Student: What is the target, and where does the binder sit?

Tutor: It is a protein-L-isoaspartate O-methyltransferase family protein from Rhizobiaceae. The site is a largely helical surface, with hydrophobic side chains bordered by arginines. All structures and binding effects here are computed, not measured.

Student: The target sequence is MTDLINVGSGDVVLEIGTGSGYQAAVLSPIATKVYSIEIIPDLGKRAAARLAEFRFDNVEVKVGDGYHGWPAHAPFDGIVVTAAASHIPPPLIEQLAKGGRMVVPVGGPFGTQVEKRGDGSITTRQLLPVSFVPLRGGRTR

The 65-residue starting minibinder is MSKRERLIKVQKFGLEEGPKEQRAFIESLLKALESEDDKGFIEILRNAKPEDQNPGMQRQAVLFQ

In silico complex, binder last:
Amino acid sequence: MTDLINVGSGDVVLEIGTGSGYQAAVLSPIATKVYSIEIIPDLGKRAAARLAEFRFDNVEVKVGDGYHGWPAHAPFDGIVVTAAASHIPPPLIEQLAKGGRMVVPVGGPFGTQVEKRGDGSITTRQLLPVSFVPLRGGRTR
Amino acid sequence: MSKRERLIKVQKFGLEEGPKEQRAFIESLLKALESEDDKGFIEILRNAKPEDQNPGMQRQAVLFQ
């Protein structure tokens, strides 16, 4: 079984491509802190205001280019890239914590998962529809 | 704020800001939470179709452990 980003209590998450803020809102009750970057200024400002209005107080939005991540708050236990990408940005790999996972929309309709192992090495796998089905004890029917 | 209240807030935000294609799915989650139907909430997540999934969605069930 694989969680796309295995994030829980105590963890810090980076999102690239805030959009409306919906993915950040989903992550908010799960993670200790969510950092989100949006390249379109008006979109990022609106998302920040809406998230604040709903009191997602552990979400911080920055307007900027997410390609370089957010080094001041690195490393991240999970990274979610929701913006279009032609490749996996090397700075995001660098900022991924050991044991952390990143999902990026590269290599097919479901994207790619990157995992940084404890020794710092990287593994990647192409995601499939089955990657989204919970598989504990064979209870998928 | 309780775990249930946090999750209700997520679904309400999602009904306004989430993908329109996922509205019915999000509404079903919200209804289960507001009815205090924890088993129904978990079953809805467990049976979610790939088009309704996102990173962290399945982790919502863990908050009821």
């Amino acid at each position: 079984m694989t969680d796309l980003i295995n994030v829980g209590s105590g963890d810090v998450v980076l999102e690239i491509g805030t959009g409306s803020g919906y993915q950040a809102a989903v992550l908010s009750p799960i993670a200790t802190k969510v950092y989100s970057i949006e390249i379109i200024p008006d979109l990022g400002k609106r998302a920040a205001a809406r998230l604040a209005e709903f009191r997602f107080d552990n979400v911080e939005v920055k307007v900027g280019d997410g390609y370089h991540g957010w080094p001041a708050h690195a490393p991240f236990d999970g990274i979610v890239v929701t913006a279009a990408a032609s490749h996996i940005p090397p700075p995001l790999i660098e900022q991924l914590a050991k044991g952390g996972r990143m999902v990026v929309p590269v290599g097919g309709p479901f994207g790619t998962q990157v995992e940084k192992r404890g020794d710092g090495s990287i593994t990647t796998r192409q995601l499939l529809p089955v990657s989204f089905v919970p598989l504990r004890g064979g209870r998928t029917r | 704020m309780s775990k249930r209240e946090r999750l209700i807030k997520v679904q309400k935000f999602g009904l306004e800001e989430g993908p329109k294609e996922q509205r019915a799915f999000i509404e079903s989650l919200l209804k289960a939470l507001e009815s205090e139907d924890d088993k129904g909430f978990i079953e809805i997540l467990r049976n979610a179709k790939p088009e309704d999934q996102n990173p962290g969605m399945q982790r919502q069930a863990v908050l009821f452990q």

What happens with E to H at position 17, N to D at position 54 and R to Q at position 59?

Tutor: This step is expected to hurt relative to the parent sequence, meaning the best design so far. Binder E17 forms salt bridges with target R46 and R50, and binder R59 with target D3. The replacements keep some hydrogen bonds but lose those charge pairs, and binder E16 also loses its bridge to target R50. That probably outweighs the new hydrogen bond from binder D54 to target Q23.

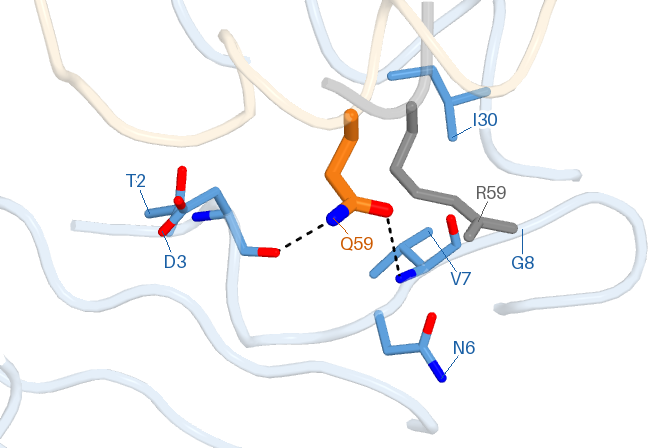
R to Q at position 59 near target D3, N6 and V7, with the old side chain gray, the new one orange and target residues blue. Here and below, any dashes link polar atoms that lie close in one sampled model; the description keeps to bonds found in a majority of the models.

Student: What about Q to R at position 53?

Tutor: The calculation is essentially indifferent. This binder loop residue trades a backbone hydrogen bond and packing with target F132 for contact with target M1. The parent sequence stays.

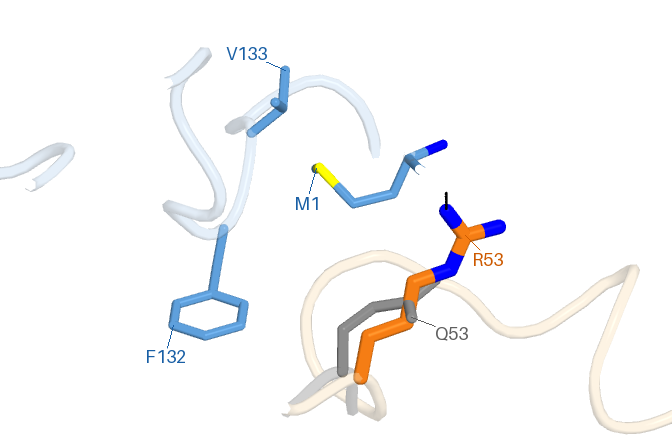
Q to R at position 53, near target M1 and F132.

Student: And V to L at position 10, F to M at position 13 and G to I at position 18?

Tutor: Together they are strongly disfavored by the calculation, which finds no reliable placement for the binder. In the parent sequence, first-helix V10 nestles against target A25, V26, P29 and F56, while F13 lies among target Y22, L51, F54 and their neighbors. Reshaping both may spoil the fit, though crowding at binder position 18, beside target Y22, could contribute.

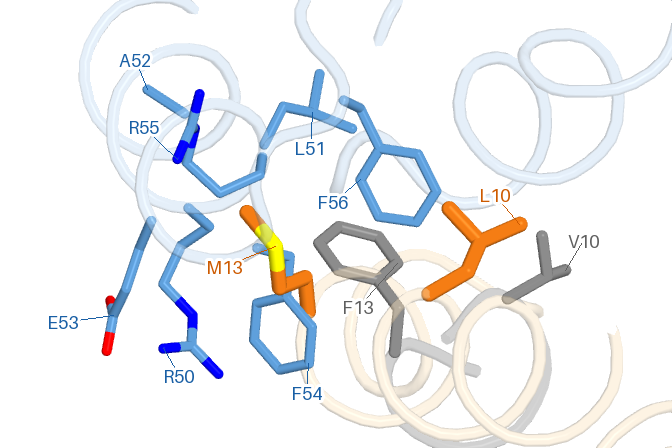
F to M at position 13 and V to L at position 10, overlaid on the earlier pose near target L51, F54 and F56.

Student: How about Q to R at position 53, M to I at position 57 and Q to H at position 60?

Tutor: These are expected to enhance affinity, and the variant becomes the parent sequence. In the binder's fourth helix, M57 and Q60 only graze target V26. Now I57 rests against it, while H60 hydrogen-bonds to its backbone and contacts both it and target P29. Since binder R53 changes little alone, this closer fit probably explains the gain, but positions 57 and 60 cannot be credited separately.

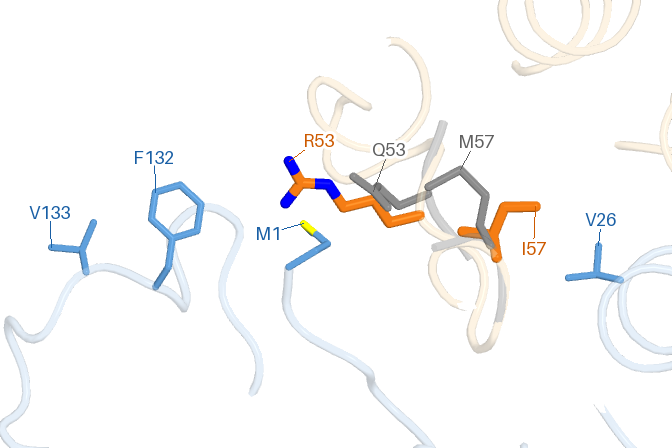
Q to R at position 53 and M to I at position 57, near target M1, V26 and F132.

Student: What of V to L at position 10, N to L at position 54 and R to P at position 59?

Tutor: Expect a large loss in predicted affinity, with no dependable pose. Leucine may overfill binder V10's niche, while binder N54 only brushes target Y22 and Q23. Proline could distort the fourth helix and cannot reproduce binder R59's bonds to target D3 and V7.

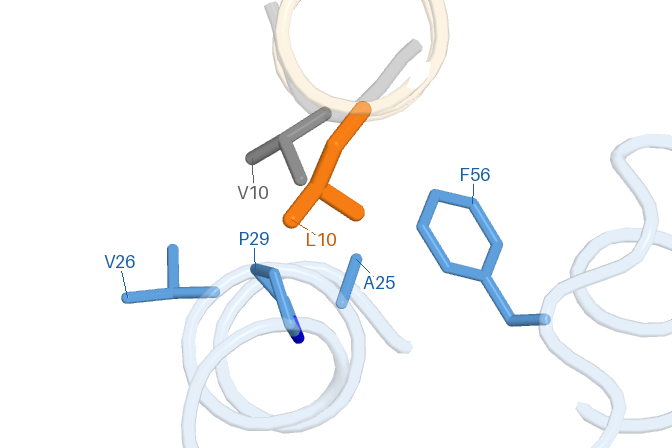
V to L at position 10, overlaid on the earlier pose near target A25, V26, P29 and F56.

Student: And F to M at position 13, G to V at position 18 and I to L at position 26?

Tutor: They are expected to hurt greatly, leaving the binder's position uncertain. Flexible methionine may poorly replace binder F13's broad ring. The other two substitutions alter binder residues beside target Y22, so the blame is unresolved.

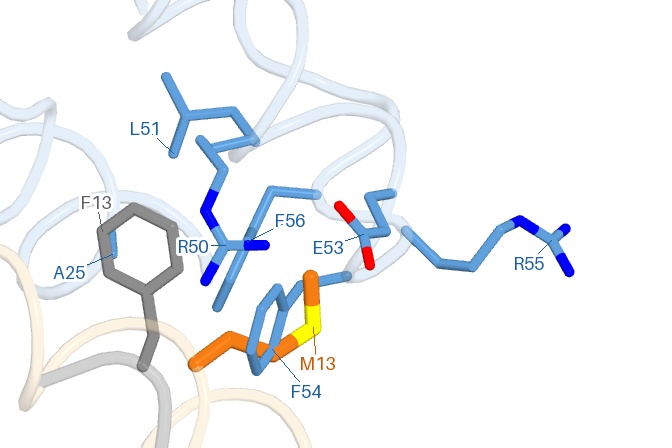
F to M at position 13, overlaid on the earlier pose near target R50, L51 and F54.

Student: What about K to A at position 9, F to L at position 13 and R to L at position 53?

Tutor: The calculation strongly disfavors this set and yields no trustworthy complex. Binder K9 lies along target F54 and F56 and hydrogen-bonds to the nearby backbone, which alanine's side chain cannot do. Binder position 13 again loses its ring, and position 53 loses the arginine touching target M1.

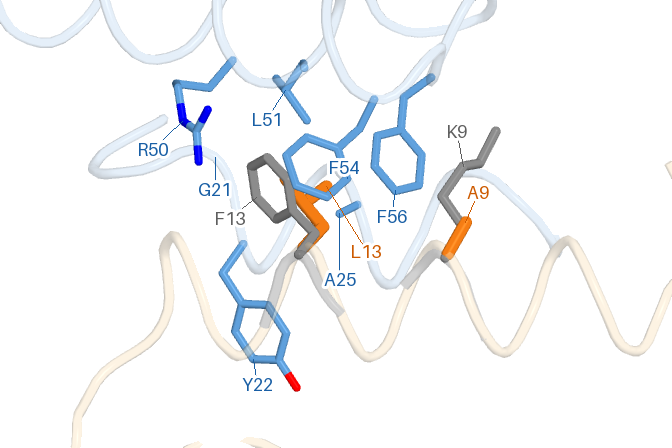
F to L at position 13 and K to A at position 9, overlaid on the earlier pose near target Y22, F54 and F56.

Student: And Q to R at position 11?

Tutor: That is expected to help, and it joins the parent sequence. Neither side chain at this first-helix position steadily touches the target, and binder R53 loses contact with target M1. The contacts do not explain the gain.

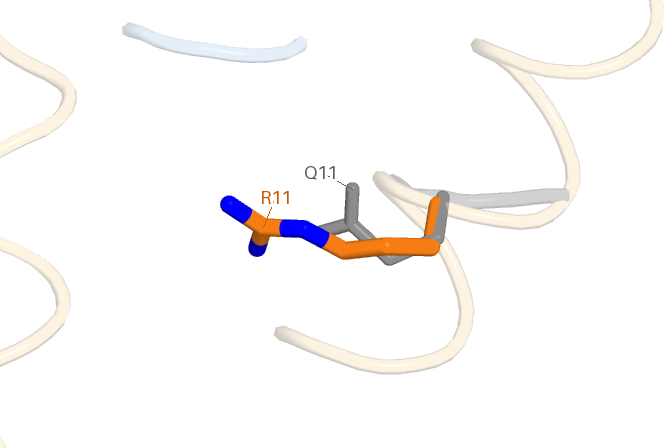
Q to R at position 11, with no target residue close enough to draw.

Student: What comes of E to D at position 16, Q to N at position 22 and L to T at position 63?

Tutor: This step is expected to reduce affinity sharply. Binder D16 keeps the salt bridge to target R50, while positions 22 and 63 stay marginal. However, the binder shifts, its N54 and P55 lose hydrogen bonds to target Q23, and P55 leaves target V80. Loosening that loop may be the cost.

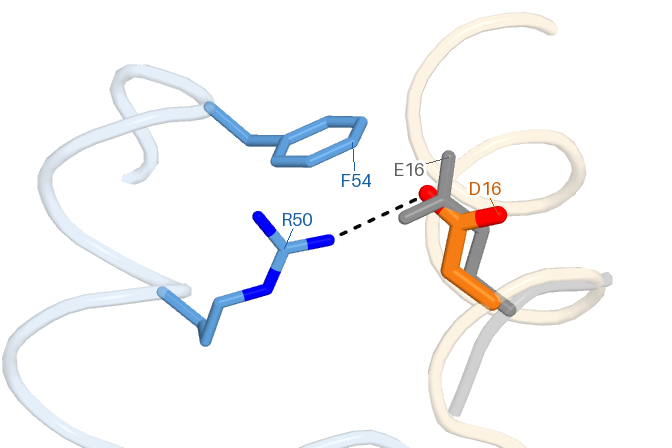
E to D at position 16, near target R50 and F54.

Student: How about P to V at position 55?

Tutor: No real change is expected, so proline stays. In this binder loop, valine keeps the backbone hydrogen bond to target Q23 and the contact with target V80, touching target I5 instead of L4. Another compact nonpolar residue apparently serves.

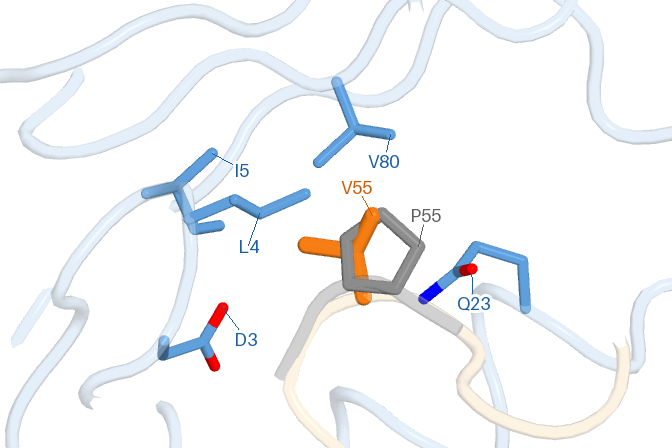
P to V at position 55, near target L4, I5, Q23 and V80.

Student: And E to T at position 51, P to E at position 55 and R to F at position 59?

Tutor: They are expected to hurt badly. The binder shifts, and its E55 only skims target Q23, perhaps because charge suits that nonpolar spot poorly. Binder F59 touches target D3 but loses arginine's hydrogen bond to target V7, and binder I57 and H60 lose interactions with target V26. Binder position 51 has no steady contact either way.

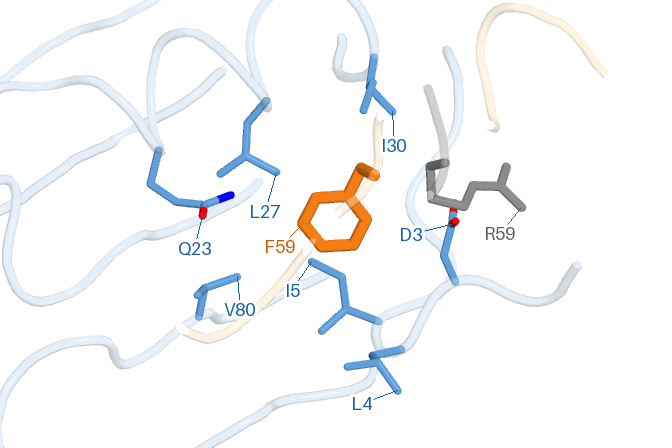
R to F at position 59 near target D3 and I30, with the old binder overlaid on the new pose.

Student: What about E to L at position 16, G to L at position 18 and P to N at position 55?

Tutor: These are heavily disfavored by the calculation, and the binder sits differently. Its new leucines touch target F54 and Y22, but position 16 loses its salt bridge to target R50, and position 55 loses steady contact altogether. The added hydrophobic contact apparently cannot compensate.

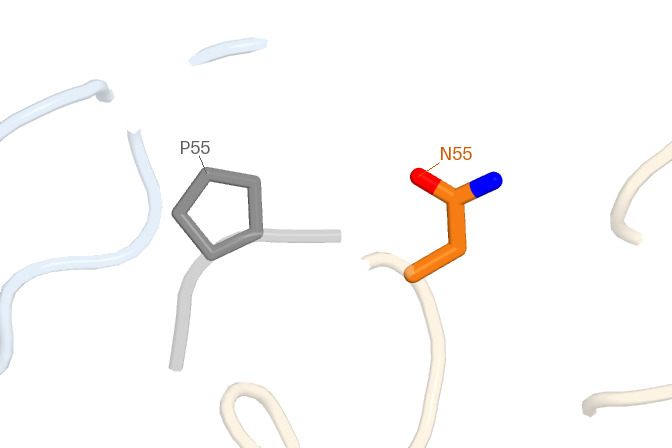
P to N at position 55, with the old binder overlaid on the new pose and no target residue close enough to draw.

Student: And V to I at position 10, E to R at position 17 and I to S at position 57?

Tutor: The combination is expected to reduce affinity greatly, and no convincing pose emerges. Binder R17 would face target R46 and R50, probably turning attraction into repulsion. Isoleucine may crowd binder V10's niche, and serine offers target V26 little nonpolar surface.

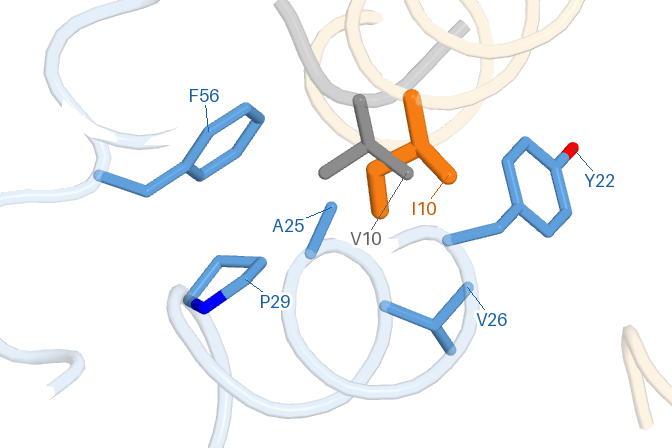
V to I at position 10, near target A25, V26, P29 and F56.

Student: What of G to K at position 14, K to R at position 49 and P to E at position 55?

Tutor: The calculation strongly disfavors them and cannot place the binder reliably. Binder G14 sits close to target Y22, where lysine may not fit, and glutamate would put charge near target L4 and V80. Binder K49 has no steady contact to lose.

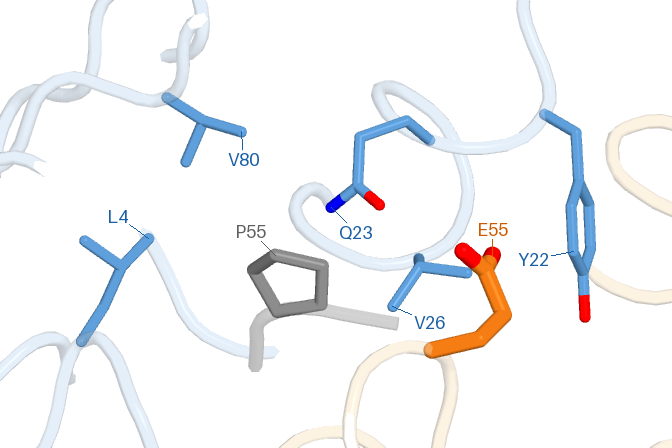
P to E at position 55, overlaid on the earlier pose near target L4, Q23 and V80.

Student: And E to L at position 51?

Tutor: It is expected to make little difference and is not kept. This binder loop position goes from no steady contact to a glancing one with target F110, probably too slight to matter.

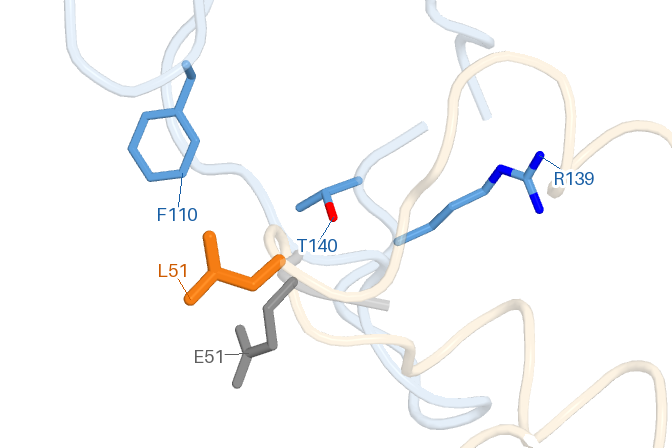
E to L at position 51, near target F110.

Student: How about K to R at position 12?

Tutor: Predicted affinity holds about level, so lysine stays. Both positively charged side chains merely brush target F54 from the binder's first helix.

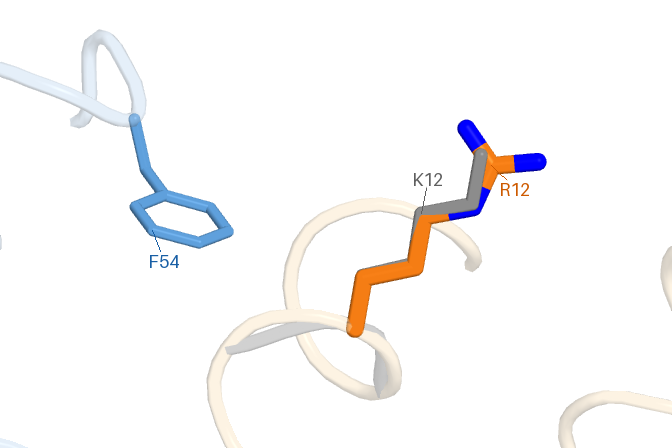
K to R at position 12, near target F54.

Student: And P to I at position 55?

Tutor: The calculation rates it about equal, and proline remains. Isoleucine keeps the backbone hydrogen bond to target Q23 and touches target L4, I5 and V80. As with valine, nonpolar character seems sufficient, and extra contact brings no clear gain.

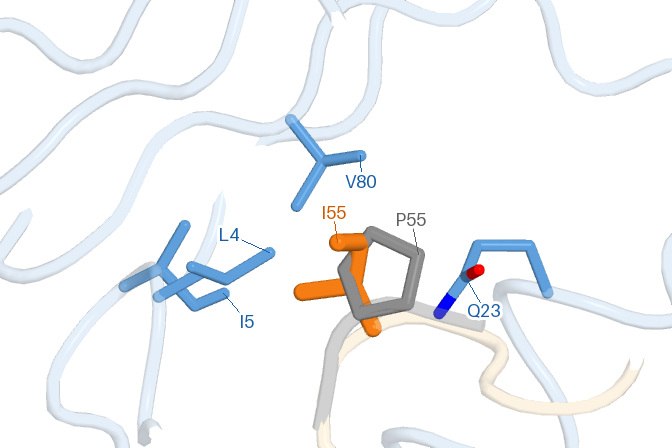
P to I at position 55, near target L4, I5, Q23 and V80.

Student: Which design is best overall?

Tutor: The one carrying Q to R at position 11, Q to R at position 53, M to I at position 57 and Q to H at position 60. It is strongly favored over the start, with a confidently predicted interface. Its sequence is MSKRERLIKVRKFGLEEGPKEQRAFIESLLKALESEDDKGFIEILRNAKPEDRNPGIQRHAVLFQ

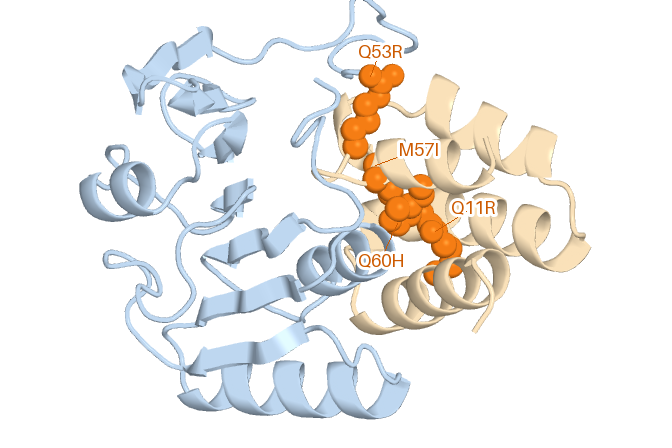
The final complex, with the target pale blue, the binder pale orange and side chains that differ from the start as orange spheres.

Student: So what does this target want?

Tutor: The predictions favor binder V10 and aromatic F13 in the hydrophobic patch around target A25 and F56, with binder K9 alongside and acidic E16 and E17 facing target R46 and R50. They favor proline, valine or isoleucine at binder position 55 against target V80, I57 and H60 together over target V26, and R59 reaching target V7's backbone. Binder R11 is favored for unclear reasons.

They disfavor designs that enlarge binder V10, G14 or G18, remove F13's ring, neutralize or reverse the acidic pair, replace R59, or make position 55 polar. Those warnings come from combined substitutions, so each individual cause remains an inference.